# Binding the DUF3368 domain of a Cyanophyceae protein: a design review of nanobody swaps

The surface that this binder covers is mostly greasy. Two helices and the loop between them present a run of nonpolar side chains, with an exposed phenylalanine in the loop. Charge is sparse, and the acidic and basic residues within reach sit towards the edges of the patch. The target is a DUF3368 domain-containing protein from Cyanophyceae, and the chain used here may be one domain of it.

Nothing below was measured at the bench: the structures and the outcomes alike are computed predictions. Both chains are numbered sequentially from their first residue, so the nanobody positions do not follow an antibody numbering scheme.

Target sequence: MIDEQLGRQIAIEHNLKITGILGILIEAKRQGFIPLVKPILDDLINIAQFWVNPSLYNRILSIVRES

Starting nanobody: QVQLQESGGGLVQPGGSLRLSCIASGRTSGTAYIGWFRQVPGKERTFVSGILILSDGTYYVNSVKGRFTISRDRAKNTVYLQMNSLKPEDTAVYYCAALDLLDERPYWGQGTQVTVSS

Structure prediction before any mutation:
């Protein structure tokens, strides 16, 4: 049986990393630094192999109005 | 942490061309996007063009589409802005800037002046 504490720690570190990156992207668009969040987010998922929960993905695109 | 240096600005006649370079150095591993911006005195910096570091996807403000081309040389950590068919309204200080996903603020170069005048 895999250690439950280790599994929770990995999940927590993943969420913290993704949440921070998403916040950076939202703020960058808000300040006009990037024109779109979606292409960068898609590159992270498809090329850098980041996993993002589908409902979170859709929520972020709705927040930045790129649905 | 990432350091950016622009070059290639200058004085050119309307219809002329310039190529700007943005050399990135230092820790570049967190950089997801490099963009070009321009600023006319008394106004805010405005977006010109950008390139996605992972996919090389490119973006342009409408006023420069068909005239400007952003590209990069991965081996030299350099992003280029080829500016063709230049117009007096393109006169500005041009900045390159990097979005780093490990830091919470953008990194900016020092700027390079582009002047388009008869």
């Amino acid at each position: 049986m895999i250690d439950e504490q280790l599994g929770r720690q990995i999940a927590i570190e993943h969420n913290l990393k993704i949440t921070g990156i998403l916040g950076i992207l939202i703020e960058a668009k808000r300040q006009g630094f990037i024109p779109l969040v979606k292409p960068i987010l898609d590159d992270l998922i498809n090329i850098a192999q980041f996993w993002v929960n589908p409902s979170l993905y859709n929520r972020i695109l709705s927040i930045v109005r790129e649905s | 942490q990432v350091q950016l240096q622009e070059s290639g600005g200058g004085l050119v006649q309307p219809g002329g061309s310039l190529r700007l370079s943005c050399i990135a150095s230092g820790r570049t591993s967190g950089t997801a996007y490099i963009g070009w911006f321009r600023q006319v005195p008394g106004k805010e910096r405005t977006f010109v063009s950008g390139i996605l570091i992972l996919s090389d996807g490119t973006y342009y403000v409408n006023s420069v589409k068909g005239r400007f081309t952003i590209s990069r040389d991965r081996a030299k950590n350099t992003v280029y802005l080829q500016m063709n068919s230049l117009k007096p309204e393109d006169t500005a200080v041009y900045y390159c800037a990097a979005l780093d996903l490990l830091d919470e603020r953008p990194y900016w170069g020092q700027g390079t002046q582009v002047t388009v005048s008869s």

In the starting model, the binder's CDR3 residues Leu99 and Leu101 lay against the target's first helix and loop, touching residues such as Ala28, Phe33, Ile21 and Leu25. CDR2 covered the second helix: Leu52 met Pro39 and Ile40, Leu54 met Asp43, Leu44 and Ile47, and Ser55 hydrogen-bonded to Asp43. From CDR1, Tyr33 reached Ile34, Pro35 and Ile40. Framework residues Phe37, Phe47 and Trp108 added contacts around Phe33 and Pro35.

Each round below was judged against the reference, meaning the best design up to that point.

## 1. L99I

With L99I, the association of this binder with the target was predicted to deteriorate, so the starting design stayed the reference. Leu99, in CDR3, had rested on the target's Ala28, Phe33 and Ile34. Ile99 kept only Phe33, and the neighboring binder residue Ala97 lost its own contact there. Both side chains are nonpolar and equal in size, so the difference probably lies in shape: isoleucine branches closer to the backbone and may fill this spot less well.

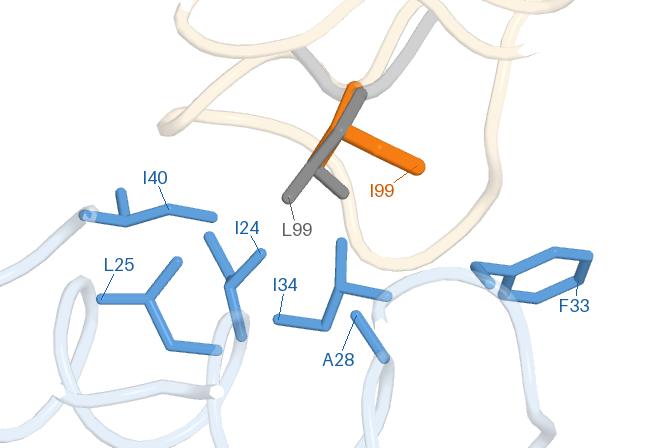
Close-up of L99I, with the old side chain in gray, the new one in orange and target residues including Ala28, Phe33 and Ile34 in blue. Dashes in these pictures mark polar contacts in a single prediction; the discussion ignores those that don't recur across predictions.

## 2. Y33W

Carrying Y33W, the binder was predicted to attach to the target more firmly, and this design became the reference. In CDR1, Tyr33 had packed against the target's Ile34, Pro35 and Ile40. Trp33 kept the first two, gave up Ile40, and gained both contact with Phe33 and a side-chain hydrogen bond to that residue's backbone. A larger aromatic surface that can still hydrogen-bond likely suits this greasy loop. Elsewhere, the binder's Glu104 came to rest on Ile24.

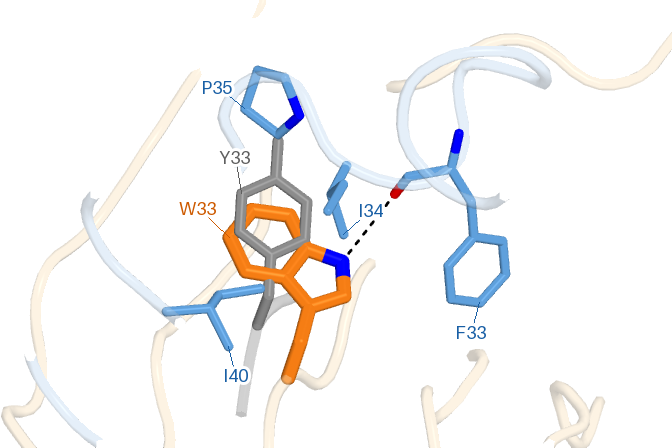
Close-up of Y33W beside target residues Phe33, Ile34, Pro35 and Ile40.

## 3. L99M

The binder with L99M was predicted to underperform the reference, which stayed as it was. Leu99 now touched the target's Ala28 and Phe33; Met99 held both and added Ile24. The contacts therefore do not explain the loss. One possibility is that methionine, being unbranched and more flexible, pays more to settle into a fixed position than leucine does.

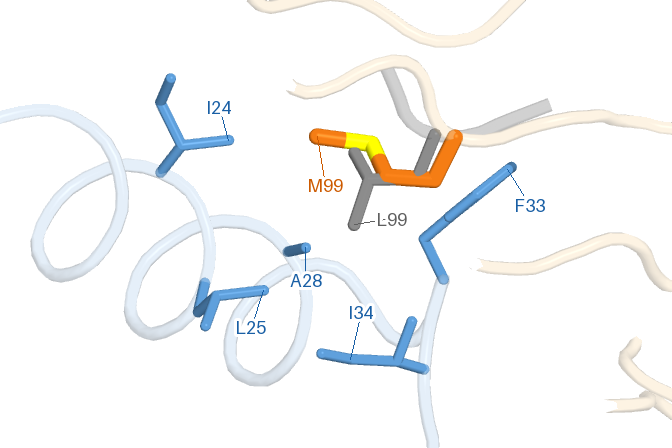
Close-up of L99M beside target residues Ile24, Ala28 and Phe33.

## 4. S29T

With S29T, the association of this binder with the target was predicted to hold about level, and the reference was kept. Residue 29 is in CDR1, and neither the old serine nor the new threonine made a steady contact with the target. The swap added one methyl group to a small polar side chain away from the interface, so little change would be expected.

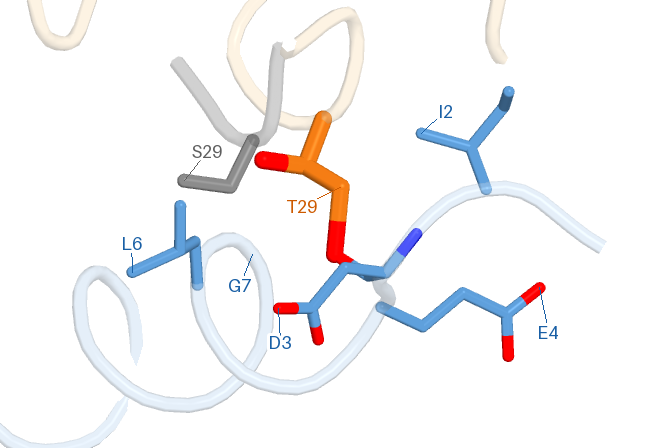
Close-up of S29T, with the nearest target residues drawn, among them Ile2, Asp3 and Glu4.

## 5. E104M

Carrying E104M, the binder was predicted to attach to the target with about equal firmness, and the reference did not change. Glu104, in CDR3, had lain against the target's Ile24. Met104 touched Ile24 as well as Gly20 and Ile21. Swapping a charged side chain for a greasy one widened the contact without a predicted gain, perhaps because the added contacts were offset by a cost that the model's contacts do not show.

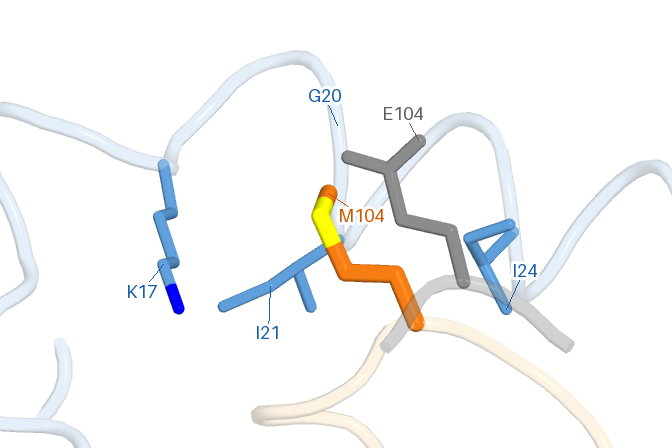
Close-up of E104M beside target residues Lys17, Gly20, Ile21 and Ile24.

## 6. L52H/A98I/L102H

The binder with L52H/A98I/L102H was predicted to underperform the reference by a wide margin, and the reference stood. In CDR2, Leu52 had covered the target's Pro39 and Ile40. In CDR3, Ala98 only grazed Phe33, while Leu102 lay against His14. The model could not place the triple variant reliably, so its new contacts are unknown. Exchanging two leucines for more polar histidines may have weakened the greasy contact, but the round cannot divide the blame among the three swaps.

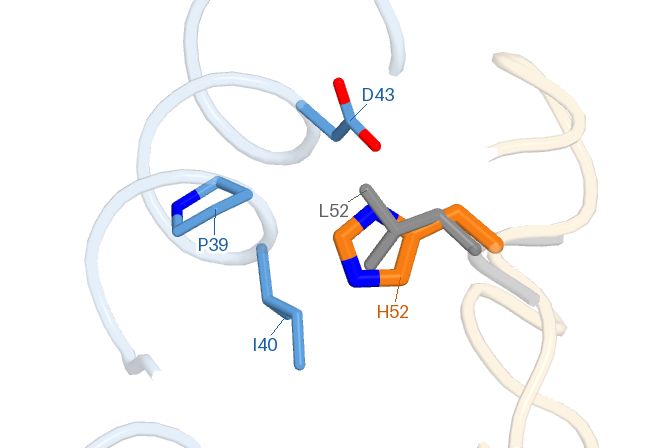
Close-up of the L52H part of the triple swap, beside target residues Pro39, Ile40 and Asp43.

## 7. Y59D/L99Y/L102N

With Y59D/L99Y/L102N, the association of this binder with the target was predicted to deteriorate badly, and the reference was retained. Tyr59, in CDR2, had met the target's Pro35, Leu36 and Pro39; Leu99 had met Ala28 and Phe33; and Leu102 had met His14. Again no trustworthy placement emerged. Putting a charged aspartate where an aromatic ring had faced nonpolar residues is a plausible contributor, though the three effects cannot be separated.

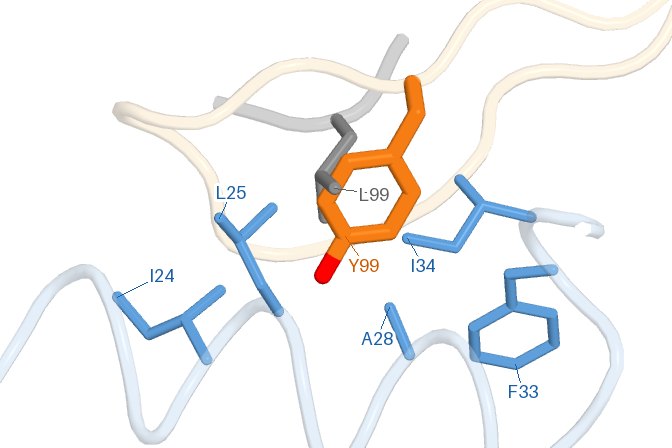
Close-up of the L99Y part of the triple swap, beside target residues Ala28, Phe33 and Ile34.

## 8. L52R

Carrying L52R, the binder was predicted to attach to the target more firmly, and it became the new reference. Leu52 had touched the target's Pro39 and Ile40. Arg52 retained both and added a salt bridge to Asp43. The likely reason is charge: a long, positively charged side chain can cover the greasy pair and still pair with the nearby acid. The binder's Leu101 was also seen against Leu25 in this model.

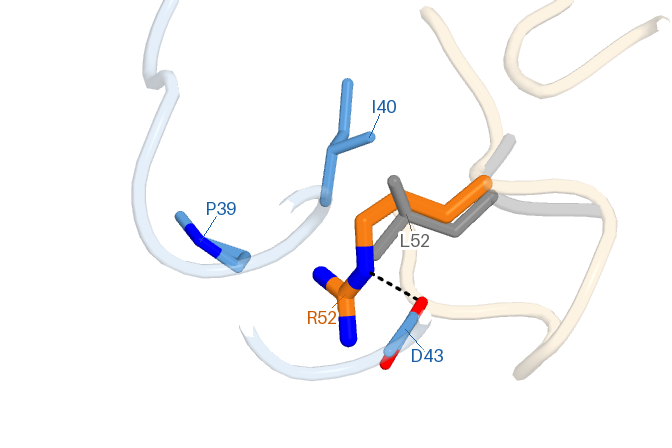
Close-up of L52R beside target residues Pro39, Ile40 and Asp43.

## 9. R52P/L99Y/P106A

The binder with R52P/L99Y/P106A was predicted to fall far short of the reference, which was left unchanged. Pro52 touched only the target's Pro39, losing Ile40 and the salt bridge to Asp43. Tyr99 reached Ala28, Phe33 and Ile34, where Leu99 had met Ala28 alone, and residue 106, in CDR3, stayed on Phe33. The whole binder also shifted, and Trp33 lost its hydrogen bond to the backbone of Phe33. Loss of the charge pair probably hurt, but the swaps came together and no single one can be held responsible.

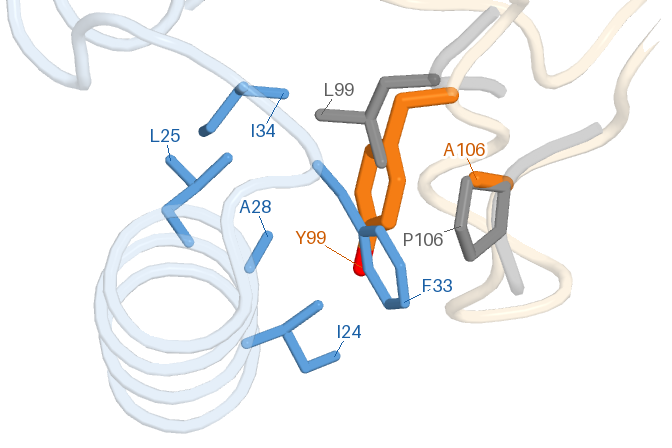
Close-up of the L99Y and P106A parts of the triple swap, beside target residues Ala28, Phe33 and Ile34.

## 10. P106L

With P106L, the association of this binder with the target was predicted to hold about level, so the reference carried on. Pro106 and Leu106 both rested on the target's Phe33, and Glu104 picked up a contact with Gly20. One nonpolar side chain had replaced another against the same aromatic ring, which may be why the prediction hardly moved.

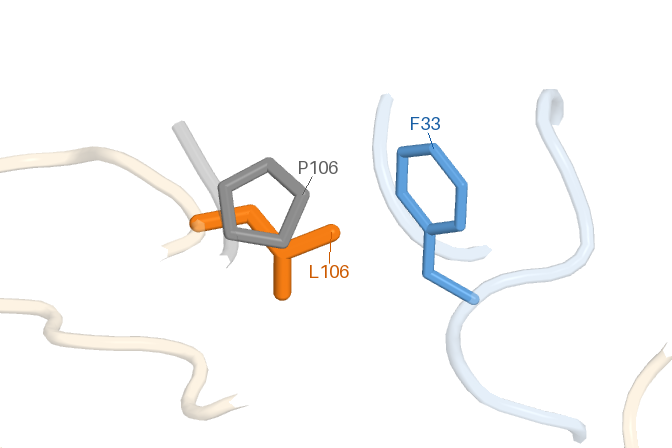
Close-up of P106L beside target residue Phe33.

## 11. R52Y

Carrying R52Y, the binder was predicted to attach to the target much less firmly, and the reference was kept. Tyr52 still covered the target's Pro39 and Ile40, but the salt bridge to Asp43 was gone. Trp33 also lost Ile40, and Leu101 lost Leu25. Tyrosine offers an aromatic ring but no positive charge, which probably accounts for part of the drop.

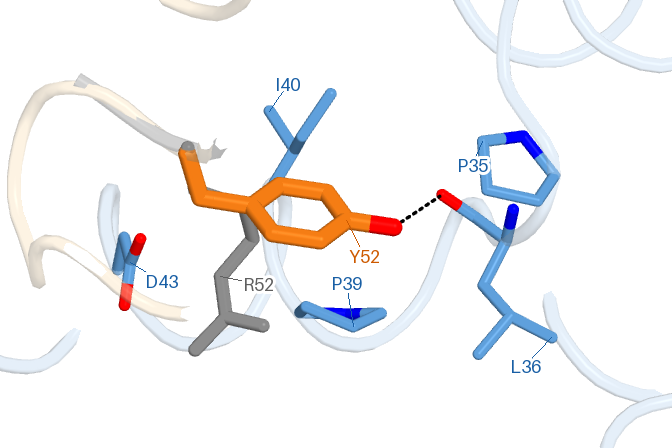
Close-up of R52Y beside target residues Pro39, Ile40 and Asp43.

## 12. R52I

The binder with R52I was predicted to underperform the reference, which remained in place. Ile52 kept the target's Pro39 and Ile40 and, like tyrosine, lost Asp43. The greasy contact survived while the charge pair did not, so the salt bridge seems to be worth having here.

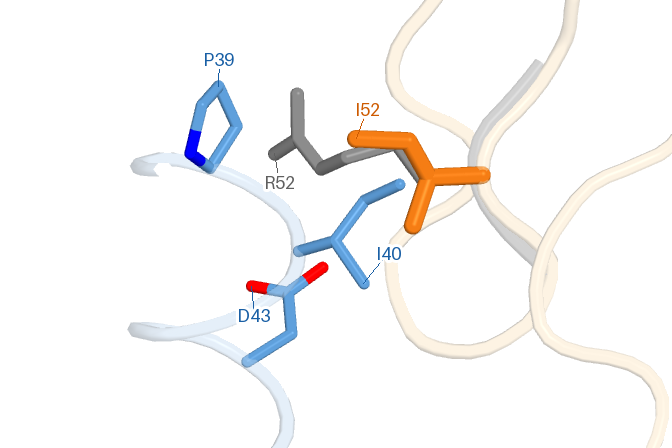
Close-up of R52I beside target residues Pro39, Ile40 and Asp43.

## 13. L54D/S55G/L101Y

With L54D/S55G/L101Y, the association of this binder with the target was predicted to deteriorate severely, and the reference was not replaced. Leu54 had packed against the target's Asp43, Leu44 and Ile47; Ser55 had hydrogen-bonded to Asp43; and Leu101 had sat among Ile21, Leu25 and Leu44. The variant had no dependable placement. An aspartate at position 54 would bring negative charge close to Asp43, a likely source of repulsion, but the other two swaps may matter as much.

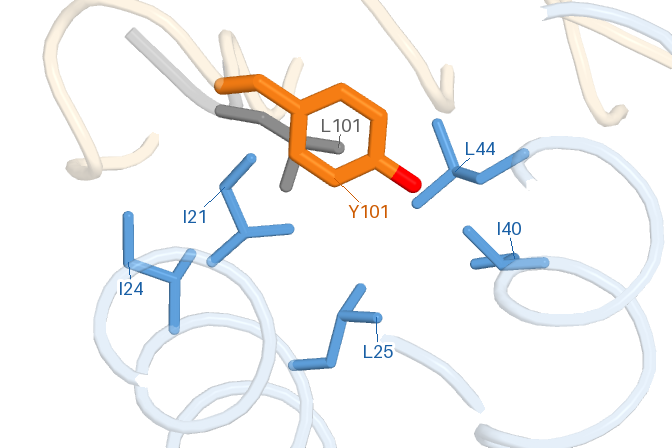
Close-up of the L101Y part of the triple swap, laid onto the earlier design's pose, beside target residues Ile21, Leu25 and Leu44.

## 14. T31V/R52K/P106M

Carrying T31V/R52K/P106M, the binder was predicted to attach to the target more firmly, and it took over as the reference. Residue 31, in CDR1, had no steady contact before or after. Lys52 preserved everything Arg52 had done, including the salt bridge to Asp43. Met106 reached the target's Ala28 and Gln31 as well as Phe33. Around them, the backbone of Leu102 hydrogen-bonded to Lys17, and Glu104 formed a salt bridge with Lys17 and touched Gly20. Methionine's longer nonpolar side chain may have helped, but the gain belongs to the set.

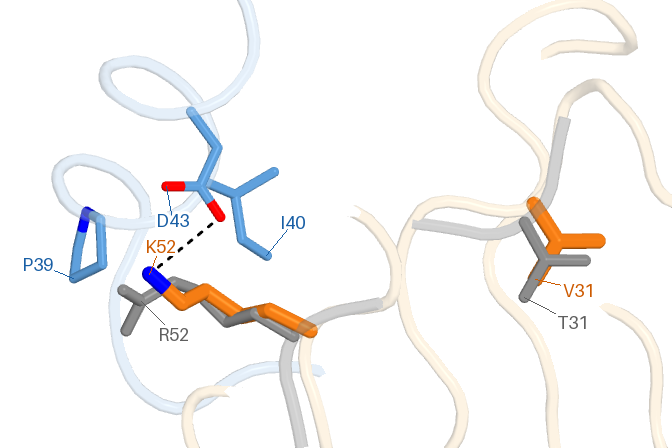
Close-up of the R52K and T31V parts of the triple swap, beside target residues Pro39, Ile40 and Asp43.

## 15. A98R

The binder with A98R was predicted to underperform the reference, which was held. Both Ala98 and Arg98 made only marginal contact with the target's Phe33, while Leu101 lost its contact with Leu25. That small loss hardly explains the result; a bulky charged side chain may simply be awkward at this point in CDR3.

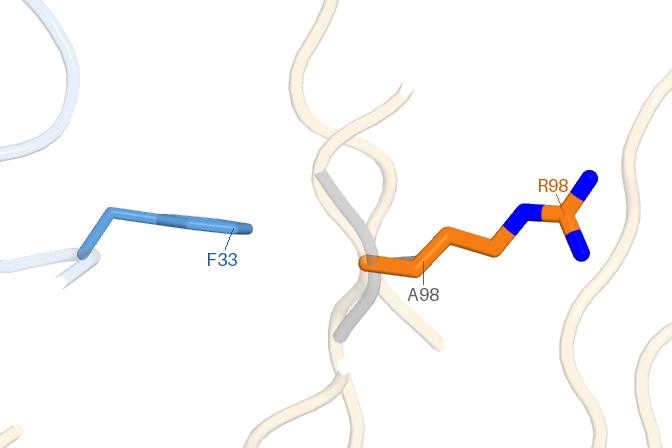
Close-up of A98R beside target residue Phe33.

## 16. L54N

With L54N, the association of this binder with the target was predicted to deteriorate sharply, and the reference stayed. Leu54 had covered Asp43, Leu44 and Ile47 on the target's second helix. The model gave no reliable placement for Asn54. Here the swap stood alone, and the probable reason is polarity: asparagine is a poor partner for leucine and isoleucine.

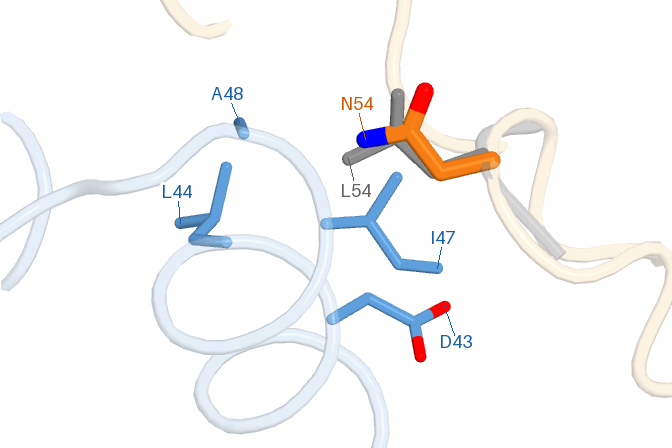
Close-up of L54N, laid onto the earlier design's pose, beside target residues Asp43, Leu44 and Ile47.

## 17. L101H

Carrying L101H, the binder was predicted to attach to the target far less firmly, leaving the reference as it was. Leu101 had bridged the two helices through Ile21, Leu25 and Leu44. No placement of the histidine variant could be trusted. A polar ring among three nonpolar side chains is the likely problem.

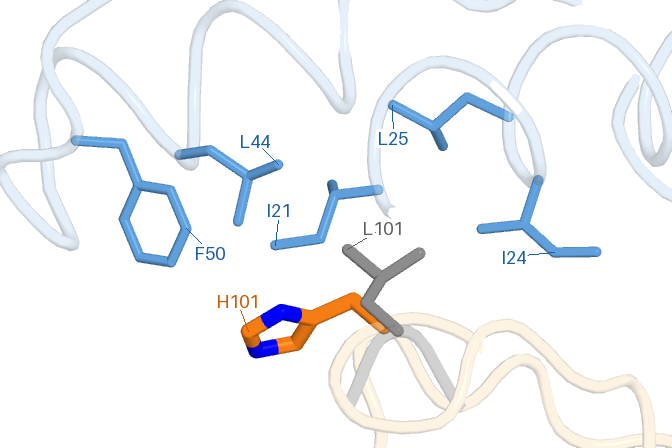
Close-up of L101H, laid onto the earlier design's pose, beside target residues Ile21, Leu25 and Leu44.

## 18. S55Y

The binder with S55Y was predicted to underperform the reference heavily, and the reference was unchanged. Ser55 had hydrogen-bonded to the target's Asp43. Tyrosine also carries a hydroxyl, but the model found no convincing placement for it. Its much greater bulk may not fit where serine did.

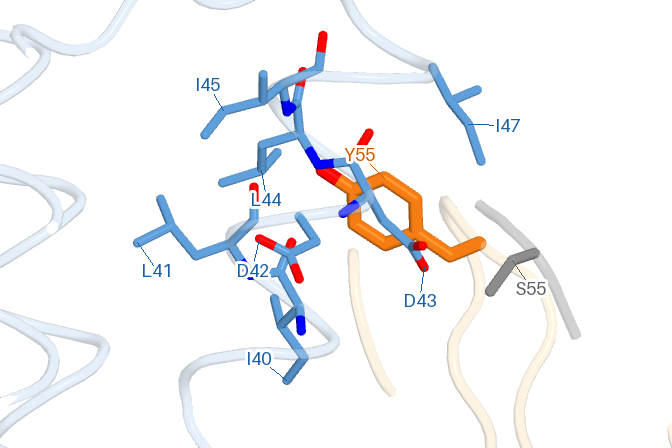
Close-up of S55Y, laid onto the earlier design's pose, beside target residues Asp43, Leu44 and Ile47.

## The design that led

The best design overall was the one from round 14, which combines Y33W with T31V, R52K and P106M. It was predicted to bind far better than the starting nanobody.

Final nanobody: QVQLQESGGGLVQPGGSLRLSCIASGRTSGVAWIGWFRQVPGKERTFVSGIKILSDGTYYVNSVKGRFTISRDRAKNTVYLQMNSLKPEDTAVYYCAALDLLDERMYWGQGTQVTVSS

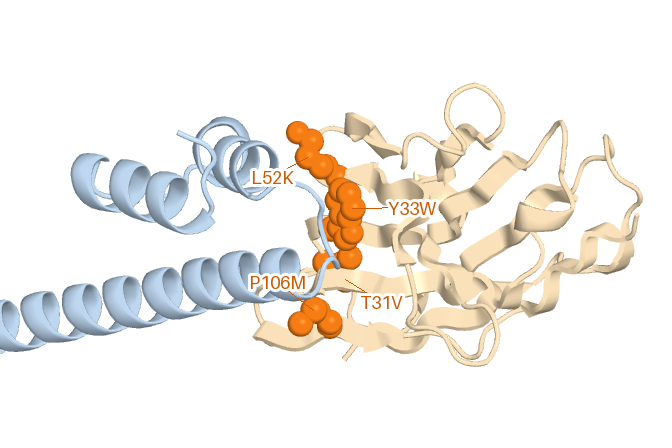
The whole final complex, with the target in pale blue, the binder in pale orange and the side chains that differ from the start as orange spheres.

## What this target wants from a binder

The predictions favor a greasy core with charge placed only where the target offers a partner. Binder positions 54 and 101 should stay leucine: asparagine at 54 and histidine at 101 each brought a large predicted loss on their own. Position 99 also favors leucine, since isoleucine and methionine both scored worse despite being nonpolar; tyrosine there was tried only in combinations that failed in the predictions.

At position 33, tryptophan is favored over tyrosine against the Phe33 loop. Position 52 favors a long, positively charged side chain that covers Pro39 and Ile40 and pairs with Asp43. Arginine improved on leucine, while isoleucine and tyrosine both fell behind arginine. Lysine kept the same contacts, though it was tested only alongside other swaps.

Position 55 favors the small, hydrogen-bonding serine and does not appear to welcome tyrosine. Position 106 seems to accept nonpolar variety: leucine matched proline, and methionine came in with a winning set. At 104, methionine was no better than glutamate in an early design, and glutamate later paired with Lys17, so keeping the acid is reasonable. Position 98 is better left small than given arginine.

The things to avoid are polar side chains facing Leu44, Ile47, Ile21 and Leu25, negative charge near Asp43, and extra bulk at position 55. A longer list of contacts is not a reliable guide either, as methionine at 99 and at 104 showed.